The starting design is a nanobody modelled against a largely helical face of a DUF982 domain-containing protein from Phyllobacterium. All structures here, and the effect of every swap, are computed predictions rather than measurements.

Target: MRRLRFESVTVETRHVGRYRVIASVDAAADFLAHDWPTEKGPIHLRARIACLDALENALSADEAREAFIEAAKESGILIRDDR

Starting nanobody: QVQLQESGGGLVQAGGSLRLSCAASGGTDLIQAMAWFRQAPGKAREFAAGIRLFNGRTDYEDSVKGRFTISRDNAKNTMYLQMNSLKPEDTAVYYCAAANRSTARGIWDESKFKYWGKGTQVTVSS

Here is the predicted structure of the unmutated complex.
Amino acid sequence: MRRLRFESVTVETRHVGRYRVIASVDAAADFLAHDWPTEKGPIHLRARIACLDALENALSADEAREAFIEAAKESGILIRDDR
Amino acid sequence: QVQLQESGGGLVQAGGSLRLSCAASGGTDLIQAMAWFRQAPGKAREFAAGIRLFNGRTDYEDSVKGRFTISRDNAKNTMYLQMNSLKPEDTAVYYCAAANRSTARGIWDESKFKYWGKGTQVTVSS
Repeated sequence: MRRLRFESVTVETRHVGRYRVIASVDAAADFLAHDWPTEKGPIHLRARIACLDALENALSADEAREAFIEAAKESGILIRDDR
Repeated sequence: QVQLQESGGGLVQAGGSLRLSCAASGGTDLIQAMAWFRQAPGKAREFAAGIRLFNGRTDYEDSVKGRFTISRDNAKNTMYLQMNSLKPEDTAVYYCAAANRSTARGIWDESKFKYWGKGTQVTVSS
């Protein structure tokens, strides 16, 4: 429940000028899998695996958040990381 | 499919330095973590240093903190272990290992590592 939430990360969506606030591992995993707006690089794959590991309690929510941020940087869609 | 090749081992005097390299090939996009393990004569293999590729964070076994530094060159798919202030008790075979699943901070169980190199011998003489 709460242990899979994390401090929000704001990213750009497929709809230019529209943003999404991601604040949980579930939301990050879904965005990585279904809503990623650009080409997927190797860091995108690492973030998907990190989110899956966190959902299996093998990684913390904050560690998955760090991986998601790195993927967003790789794709140039990171707007804000609220630390 | 991931193949790991260590290099840089050898004989060195106590107080000296060595730099180990581990070149990774095949399926490297799937690697989530890499680590160095070491096995002293007659002892169990133990974790020495690790790096998580999904966030770049590193961890060290207590006896090597401050003396060893793990790093990675992403362009070359190569991990390094800089070993300074070497002691005779650092004598061991050093193994490069890689995992295709994430490792939590401070948890470097060798059973999580699917891919292993053949090892490189480090001998530190007094």

Numbering runs sequentially along each chain, not by an antibody scheme, and residues belong to the nanobody unless marked as the target's.

All three binding loops make contact. In CDR1, Gln32 lies against target Arg46 and Ile49 and hydrogen-bonds to that arginine's backbone. In CDR2, Leu53 meets target Arg46, Phe54 covers target Ala50, Leu59 and Ala67, and Asn55 and Arg57 engage target Glu66. In CDR3, Arg101 forms salt bridges with target Asp53 and Glu56, Ser102 hydrogen-bonds to the same aspartate, and the Arg105 backbone bonds to target Glu63. Framework Arg72 sits near the like charge of target Arg46.

Each mutant is built on and compared with the reference, the best design so far, initially this one.

## Mutant 1

What happens with Q32W in CDR1 and R101K and S102Y in CDR3?

Result: The mutant ranks lower. Gln32, Arg101 and Ser102 all make polar contacts that the replacements may disturb, but no reliable pose emerges and no single swap can be blamed.

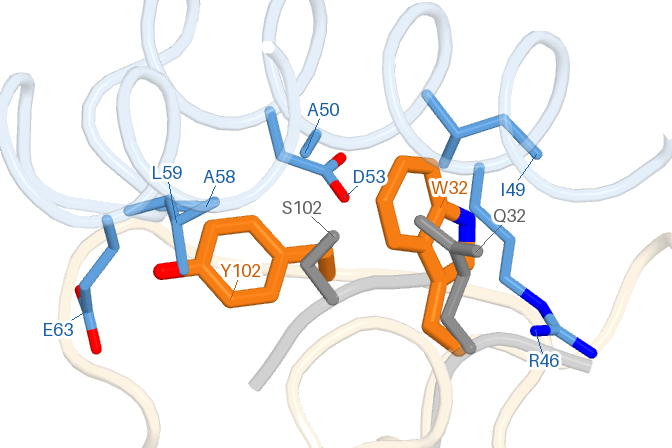
S102Y and Q32W laid onto the reference pose, with old side chains gray, new ones orange, and target residues, including Arg46 and Asp53, blue. In every panel, a dashed line is a polar contact in that particular model; the discussion ignores those that don't recur across predictions.

## Mutant 2

How do D29E, R52A and R101F, one in each loop, fare?

Result: The predicted effect is negative. Asp29 and Arg52 only graze the target, whereas Arg101 makes salt bridges that phenylalanine cannot. Lost charge is a plausible cause, though the new pose is uncertain.

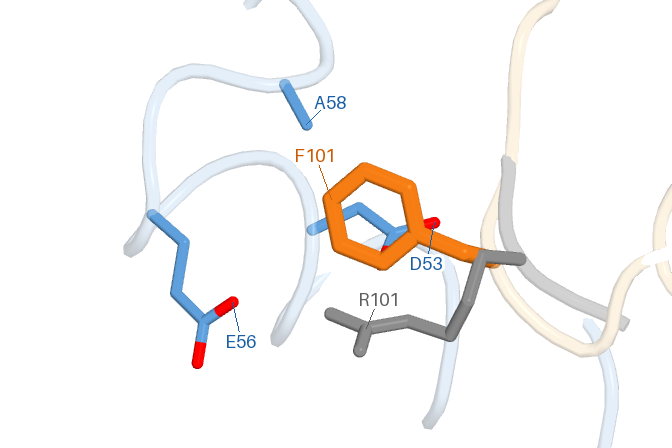
R101F beside target Asp53, Glu56 and Ala58.

## Mutant 3

What does L53Y in CDR2 do alone?

Result: It is predicted to be harmful. Leu53 rests against target Arg46, where a broad, rigid ring may fit poorly. The mutant cannot be placed with confidence.

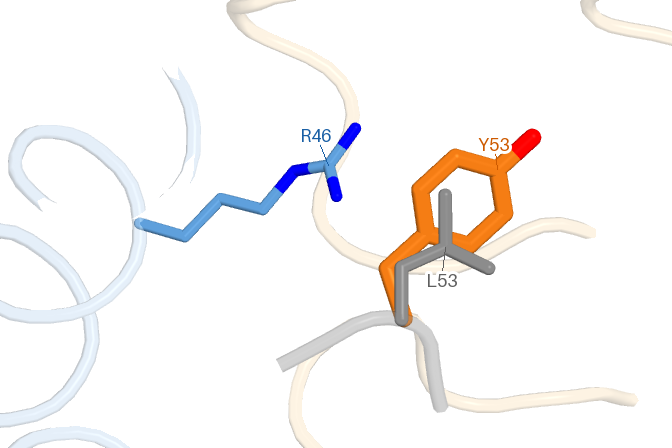
L53Y beside target Arg46.

## Mutant 4

What about D29F in CDR1 with S102K and T103M in CDR3?

Result: This combination ranks lower, and its pose is unresolved. Asp29 and Thr103 are peripheral, but Ser102 bonds to target Asp53 through both backbone and side chain. A long lysine may not reproduce that close fit, despite its complementary charge.

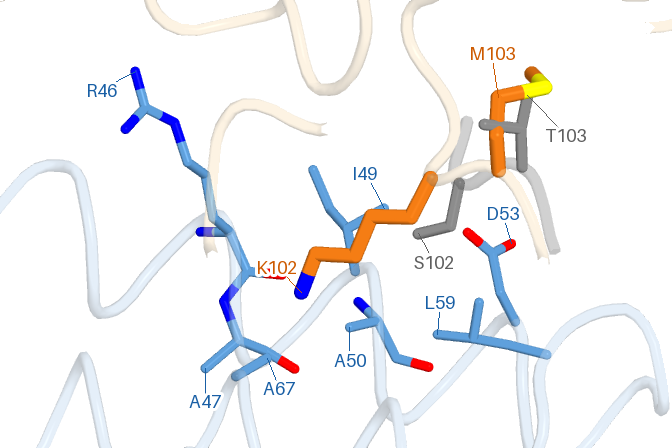
S102K and T103M laid onto the reference pose near target Ala50, Asp53 and Leu59.

## Mutant 5

What follows from F54V in CDR2 and T103I in CDR3?

Result: The mutant ranks far higher and becomes the reference. Where Phe54 covers target Ala50, Leu59 and Ala67, the smaller Val54 meets target Arg46 and Ala67. Ile103, like threonine, only skims target Leu59 and Glu63.

Elsewhere, Ile31 gains a backbone hydrogen bond to target Arg46, Arg105 gains a salt bridge to target Asp62, and Asn55 trades its bond to target Glu66 for packing against target Glu70. Less bulk at position 54 may let the loops settle differently, although neither swap is tested alone.

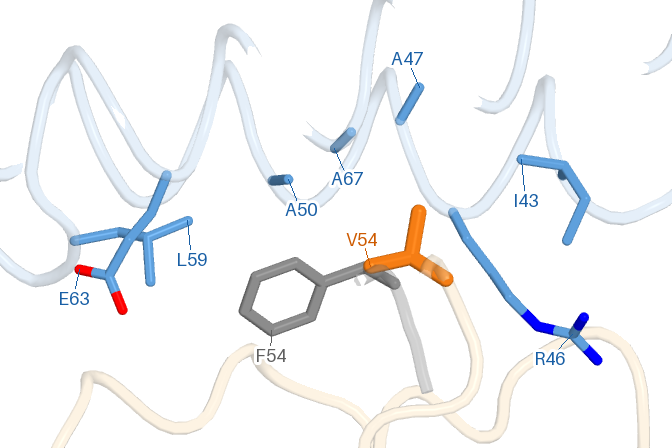
F54V among target Arg46, Ala50, Leu59 and Ala67.

## Mutant 6

How do D29S, V54F and N100H, spread across the loops, compare?

Result: The predicted effect is strongly negative. Phe54 returns to its earlier patch and Asn55 to target Glu66, while Arg105 loses its salt bridge to target Asp62 and its packing against target Glu63. Arg52 gains a salt bridge to that glutamate, and positions 29 and 100 stay marginal. This partial reversal of mutant 5 points to position 54 without isolating it.

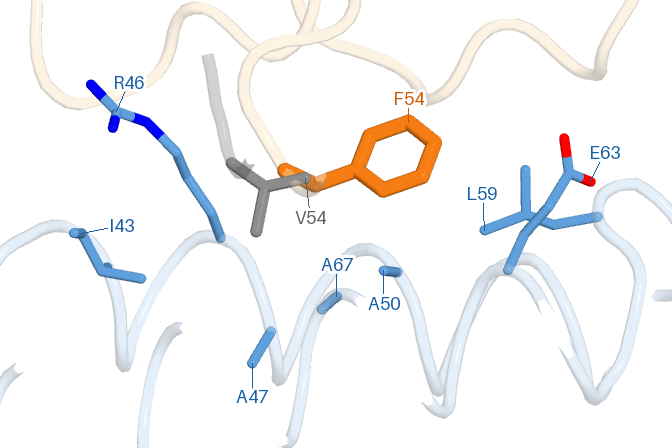
V54F among target Ala50, Leu59, Glu63 and Ala67.

## Mutant 7

What does Q32M in CDR1 do?

Result: The swap is predicted to be helpful and joins the reference. Methionine gives up glutamine's hydrogen bond, keeps contact with target Arg46 and Ile49, and reaches target Ala50. A flexible, nonpolar chain appears to suit this stretch of helix.

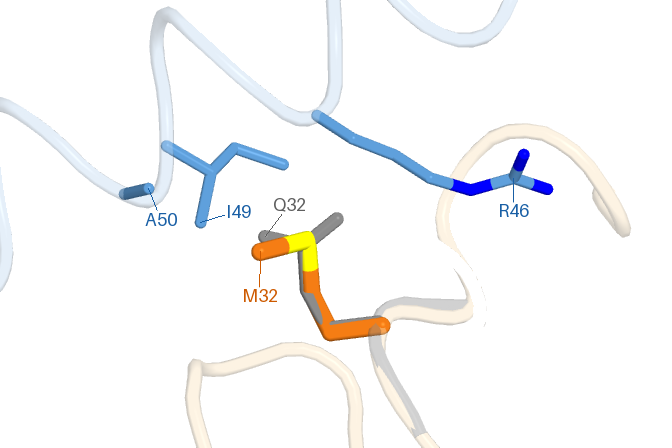
Q32M beside target Arg46, Ile49 and Ala50.

## Mutant 8

What comes of T28G and D29P in CDR1 with A104P in CDR3?

Result: Together they rank higher, and all three enter the reference. Positions 28 and 29 lose their faint contacts, while neighbouring Leu30 now lies against target Leu45, Arg46 and Ile49. Pro104 presses on target Leu59, which alanine only brushes, and Met32 loses target Ala50. Glycine and proline may reshape the loops for better packing, but their separate contributions are unknown.

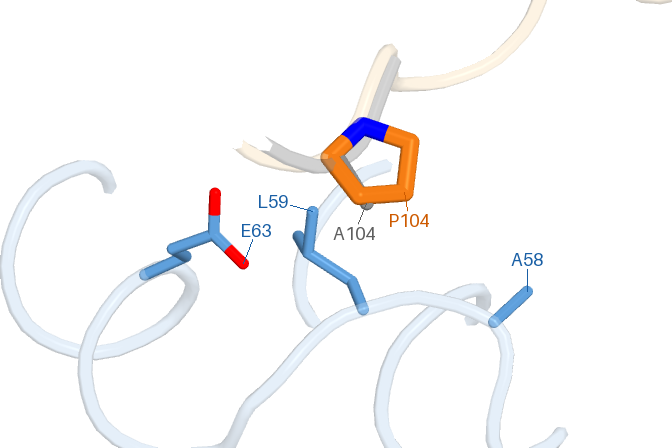
A104P beside target Ala58, Leu59 and Glu63.

## Mutant 9

How does V54H in CDR2 fare?

Result: It ranks far lower, with no dependable pose. Valine fits against target Arg46 and Ala67, and histidine is larger and more polar. Along with the phenylalanine results, this suggests a site ill suited to rings.

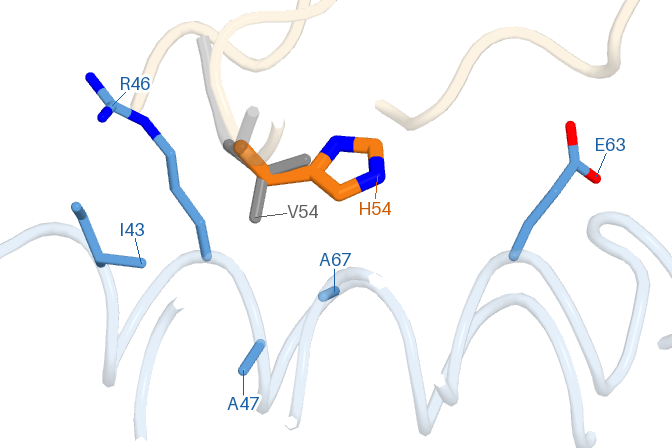
V54H among target Arg46, Glu63 and Ala67.

## Mutant 10

What is the effect of R101S in CDR3?

Result: The swap is predicted to be very harmful. Arg101 both rests on target Asp53 and pairs with its charge. Short, neutral serine probably loses that anchor, though its placement is uncertain.

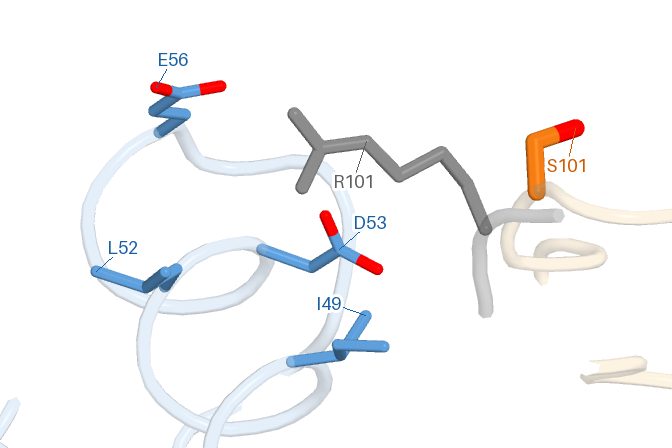
R101S near target Asp53 and Glu56.

## Mutant 11

What happens with I31N in CDR1 and N100L and R105K in CDR3?

Result: The mutant ranks lower. Positions 31 and 105 keep their backbone hydrogen bonds, and position 100 still hardly meets target Ile49. However, Lys105 lacks arginine's salt bridges to target Asp62, Glu63 and Glu66, and Leu30 loses target Arg46 and Ile49. Arginine's broad charged tip may span the acidic cluster better than lysine's single amine.

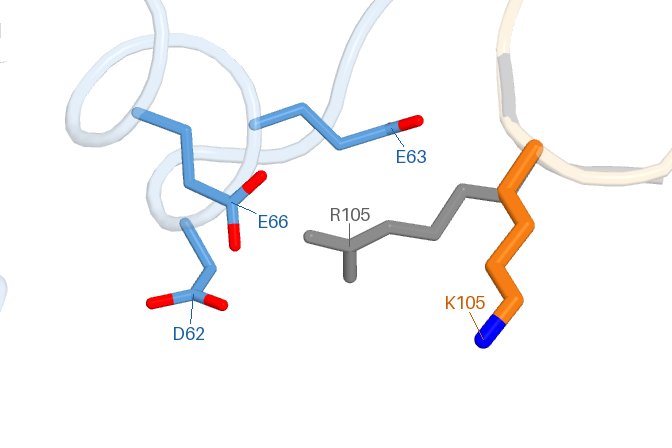
R105K beside target Asp62, Glu63 and Glu66.

## Mutant 12

What does I31R in CDR1 do alone?

Result: Its predicted effect is strongly negative, and the pose is unresolved. Ile31 bonds to target Arg46 through its backbone, so the contacts do not explain why the side chain matters.

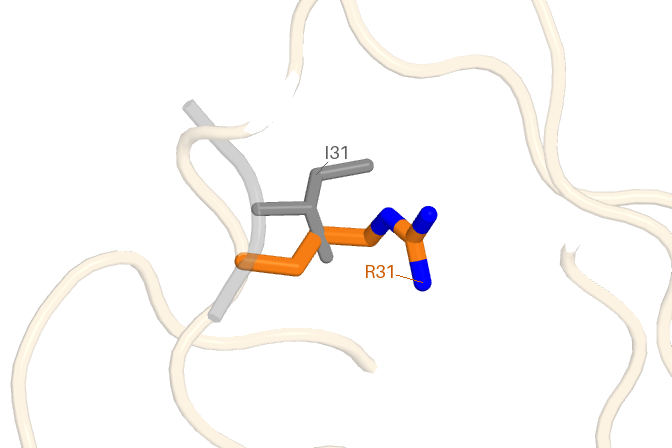
I31R, with no target residue close enough to draw.

## Mutant 13

How does L53W in CDR2 compare?

Result: Tryptophan ranks far lower. Like tyrosine earlier, it yields no trustworthy pose, supporting the inference that leucine's place against target Arg46 does not readily take a large aromatic group.

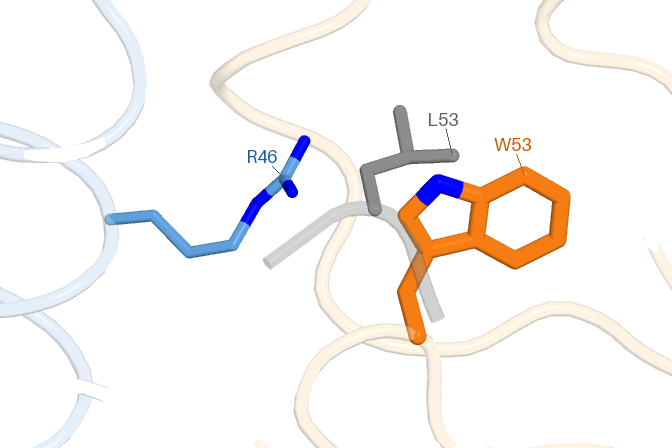
L53W beside target Arg46.

## Mutant 14

What about the adjacent CDR3 swaps R101N and S102Y?

Result: The pair is predicted to be very harmful. Both original residues hold target Asp53. Asparagine removes the charge and tyrosine may crowd the site, but the new contacts cannot be read reliably.

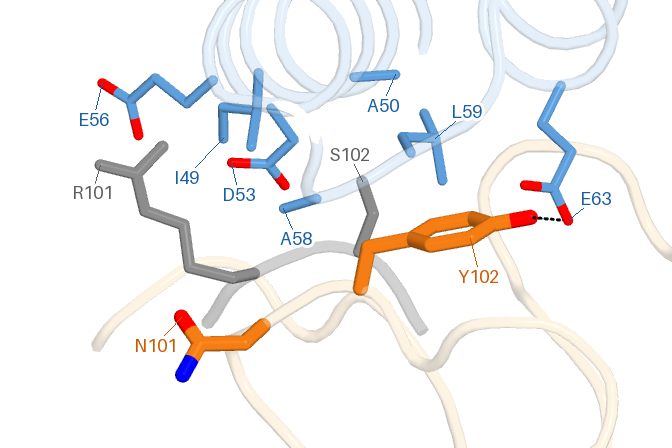
S102Y and R101N near target Asp53, Glu56 and Leu59.

## Mutant 15

What follows from P104Y in CDR3?

Result: The mutant ranks far lower and has no convincing placement. Proline sits against target Leu59 and restricts the backbone, so tyrosine may both loosen the loop and add awkward bulk.

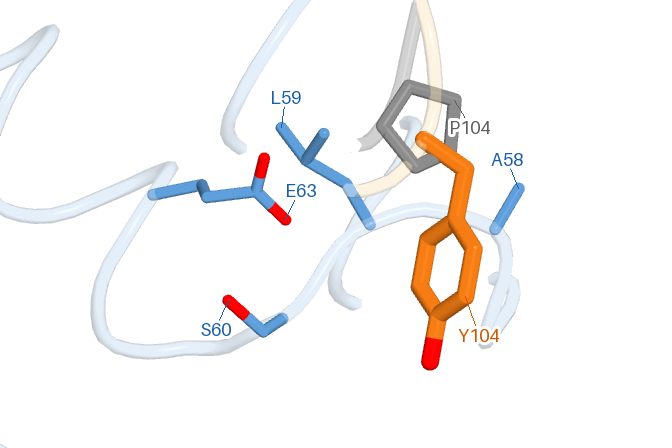
P104Y laid onto the reference pose near target Leu59, Ser60 and Glu63.

## Mutant 16

How do L30G, N55L and R101L, one per loop, fare?

Result: The predicted effect is strongly negative. Glycine removes the side chain covering target Leu45, Arg46 and Ile49, while leucines replace the polar partners of target Glu70 and Asp53. The pose is uncertain, and any of these changes could contribute.

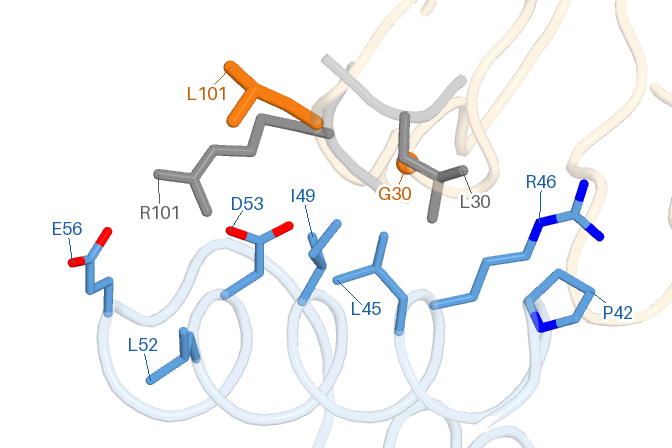
L30G and R101L near target Leu45, Arg46, Ile49 and Asp53.

## Mutant 17

What do R57S in CDR2 and R101K in CDR3 do?

Result: They are predicted to be harmful. Ser57 loses arginine's salt bridge to target Glu66, and Lys101 only grazes target Asp53. Positive charge alone seems insufficient to preserve the latter contact, though either swap could account for the drop.

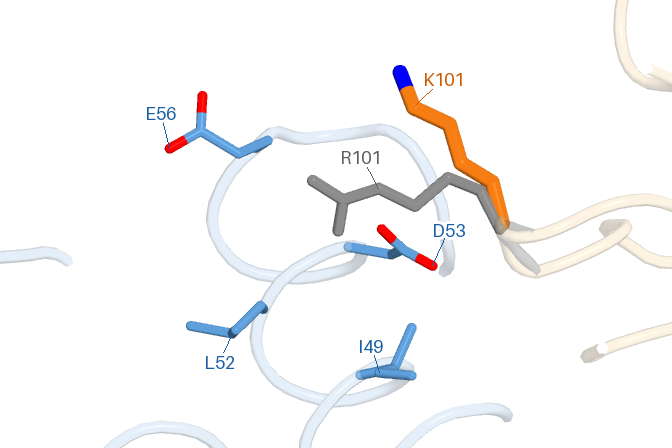
R101K near target Asp53 and Glu56.

## What this target wants

The best design is mutant 8, which carries T28G, D29P, Q32M, F54V, T103I and A104P. It ranks far higher than the start, and its interface is predicted with confidence.

Final nanobody: QVQLQESGGGLVQAGGSLRLSCAASGGGPLIMAMAWFRQAPGKAREFAAGIRLVNGRTDYEDSVKGRFTISRDNAKNTMYLQMNSLKPEDTAVYYCAAANRSIPRGIWDESKFKYWGKGTQVTVSS

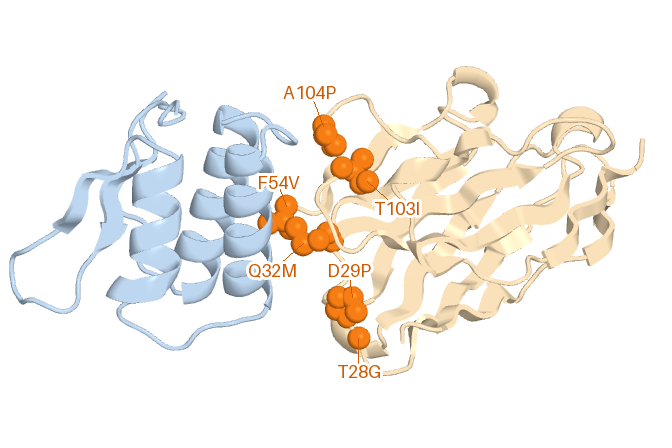
The final complex, with the target pale blue, the nanobody pale orange, and side chains that differ from the start as orange spheres.

The predictions favor nonpolar, non-aromatic side chains around target Arg46: Leu30 and Met32, which also cover target Ile49, together with Leu53 and a compact Val54 that reaches target Ala67. Pro104 adds packing against target Leu59.

At the acidic sites they favor arginine, with Arg101 on target Asp53, Arg57 on target Glu66, and Arg105 across target Asp62, Glu63 and Glu66. Small, polar Ser102 completes the hold on target Asp53. The evidence for positions 30, 57, 102 and 105 comes only from contacts and combined swaps.

The predictions argue against aromatic rings at positions 53, 54 and 104, and probably 102, and against arginine at 31. They also disfavor removing the charge at 101, and no mutant that puts lysine in place of an interface arginine matches its reference.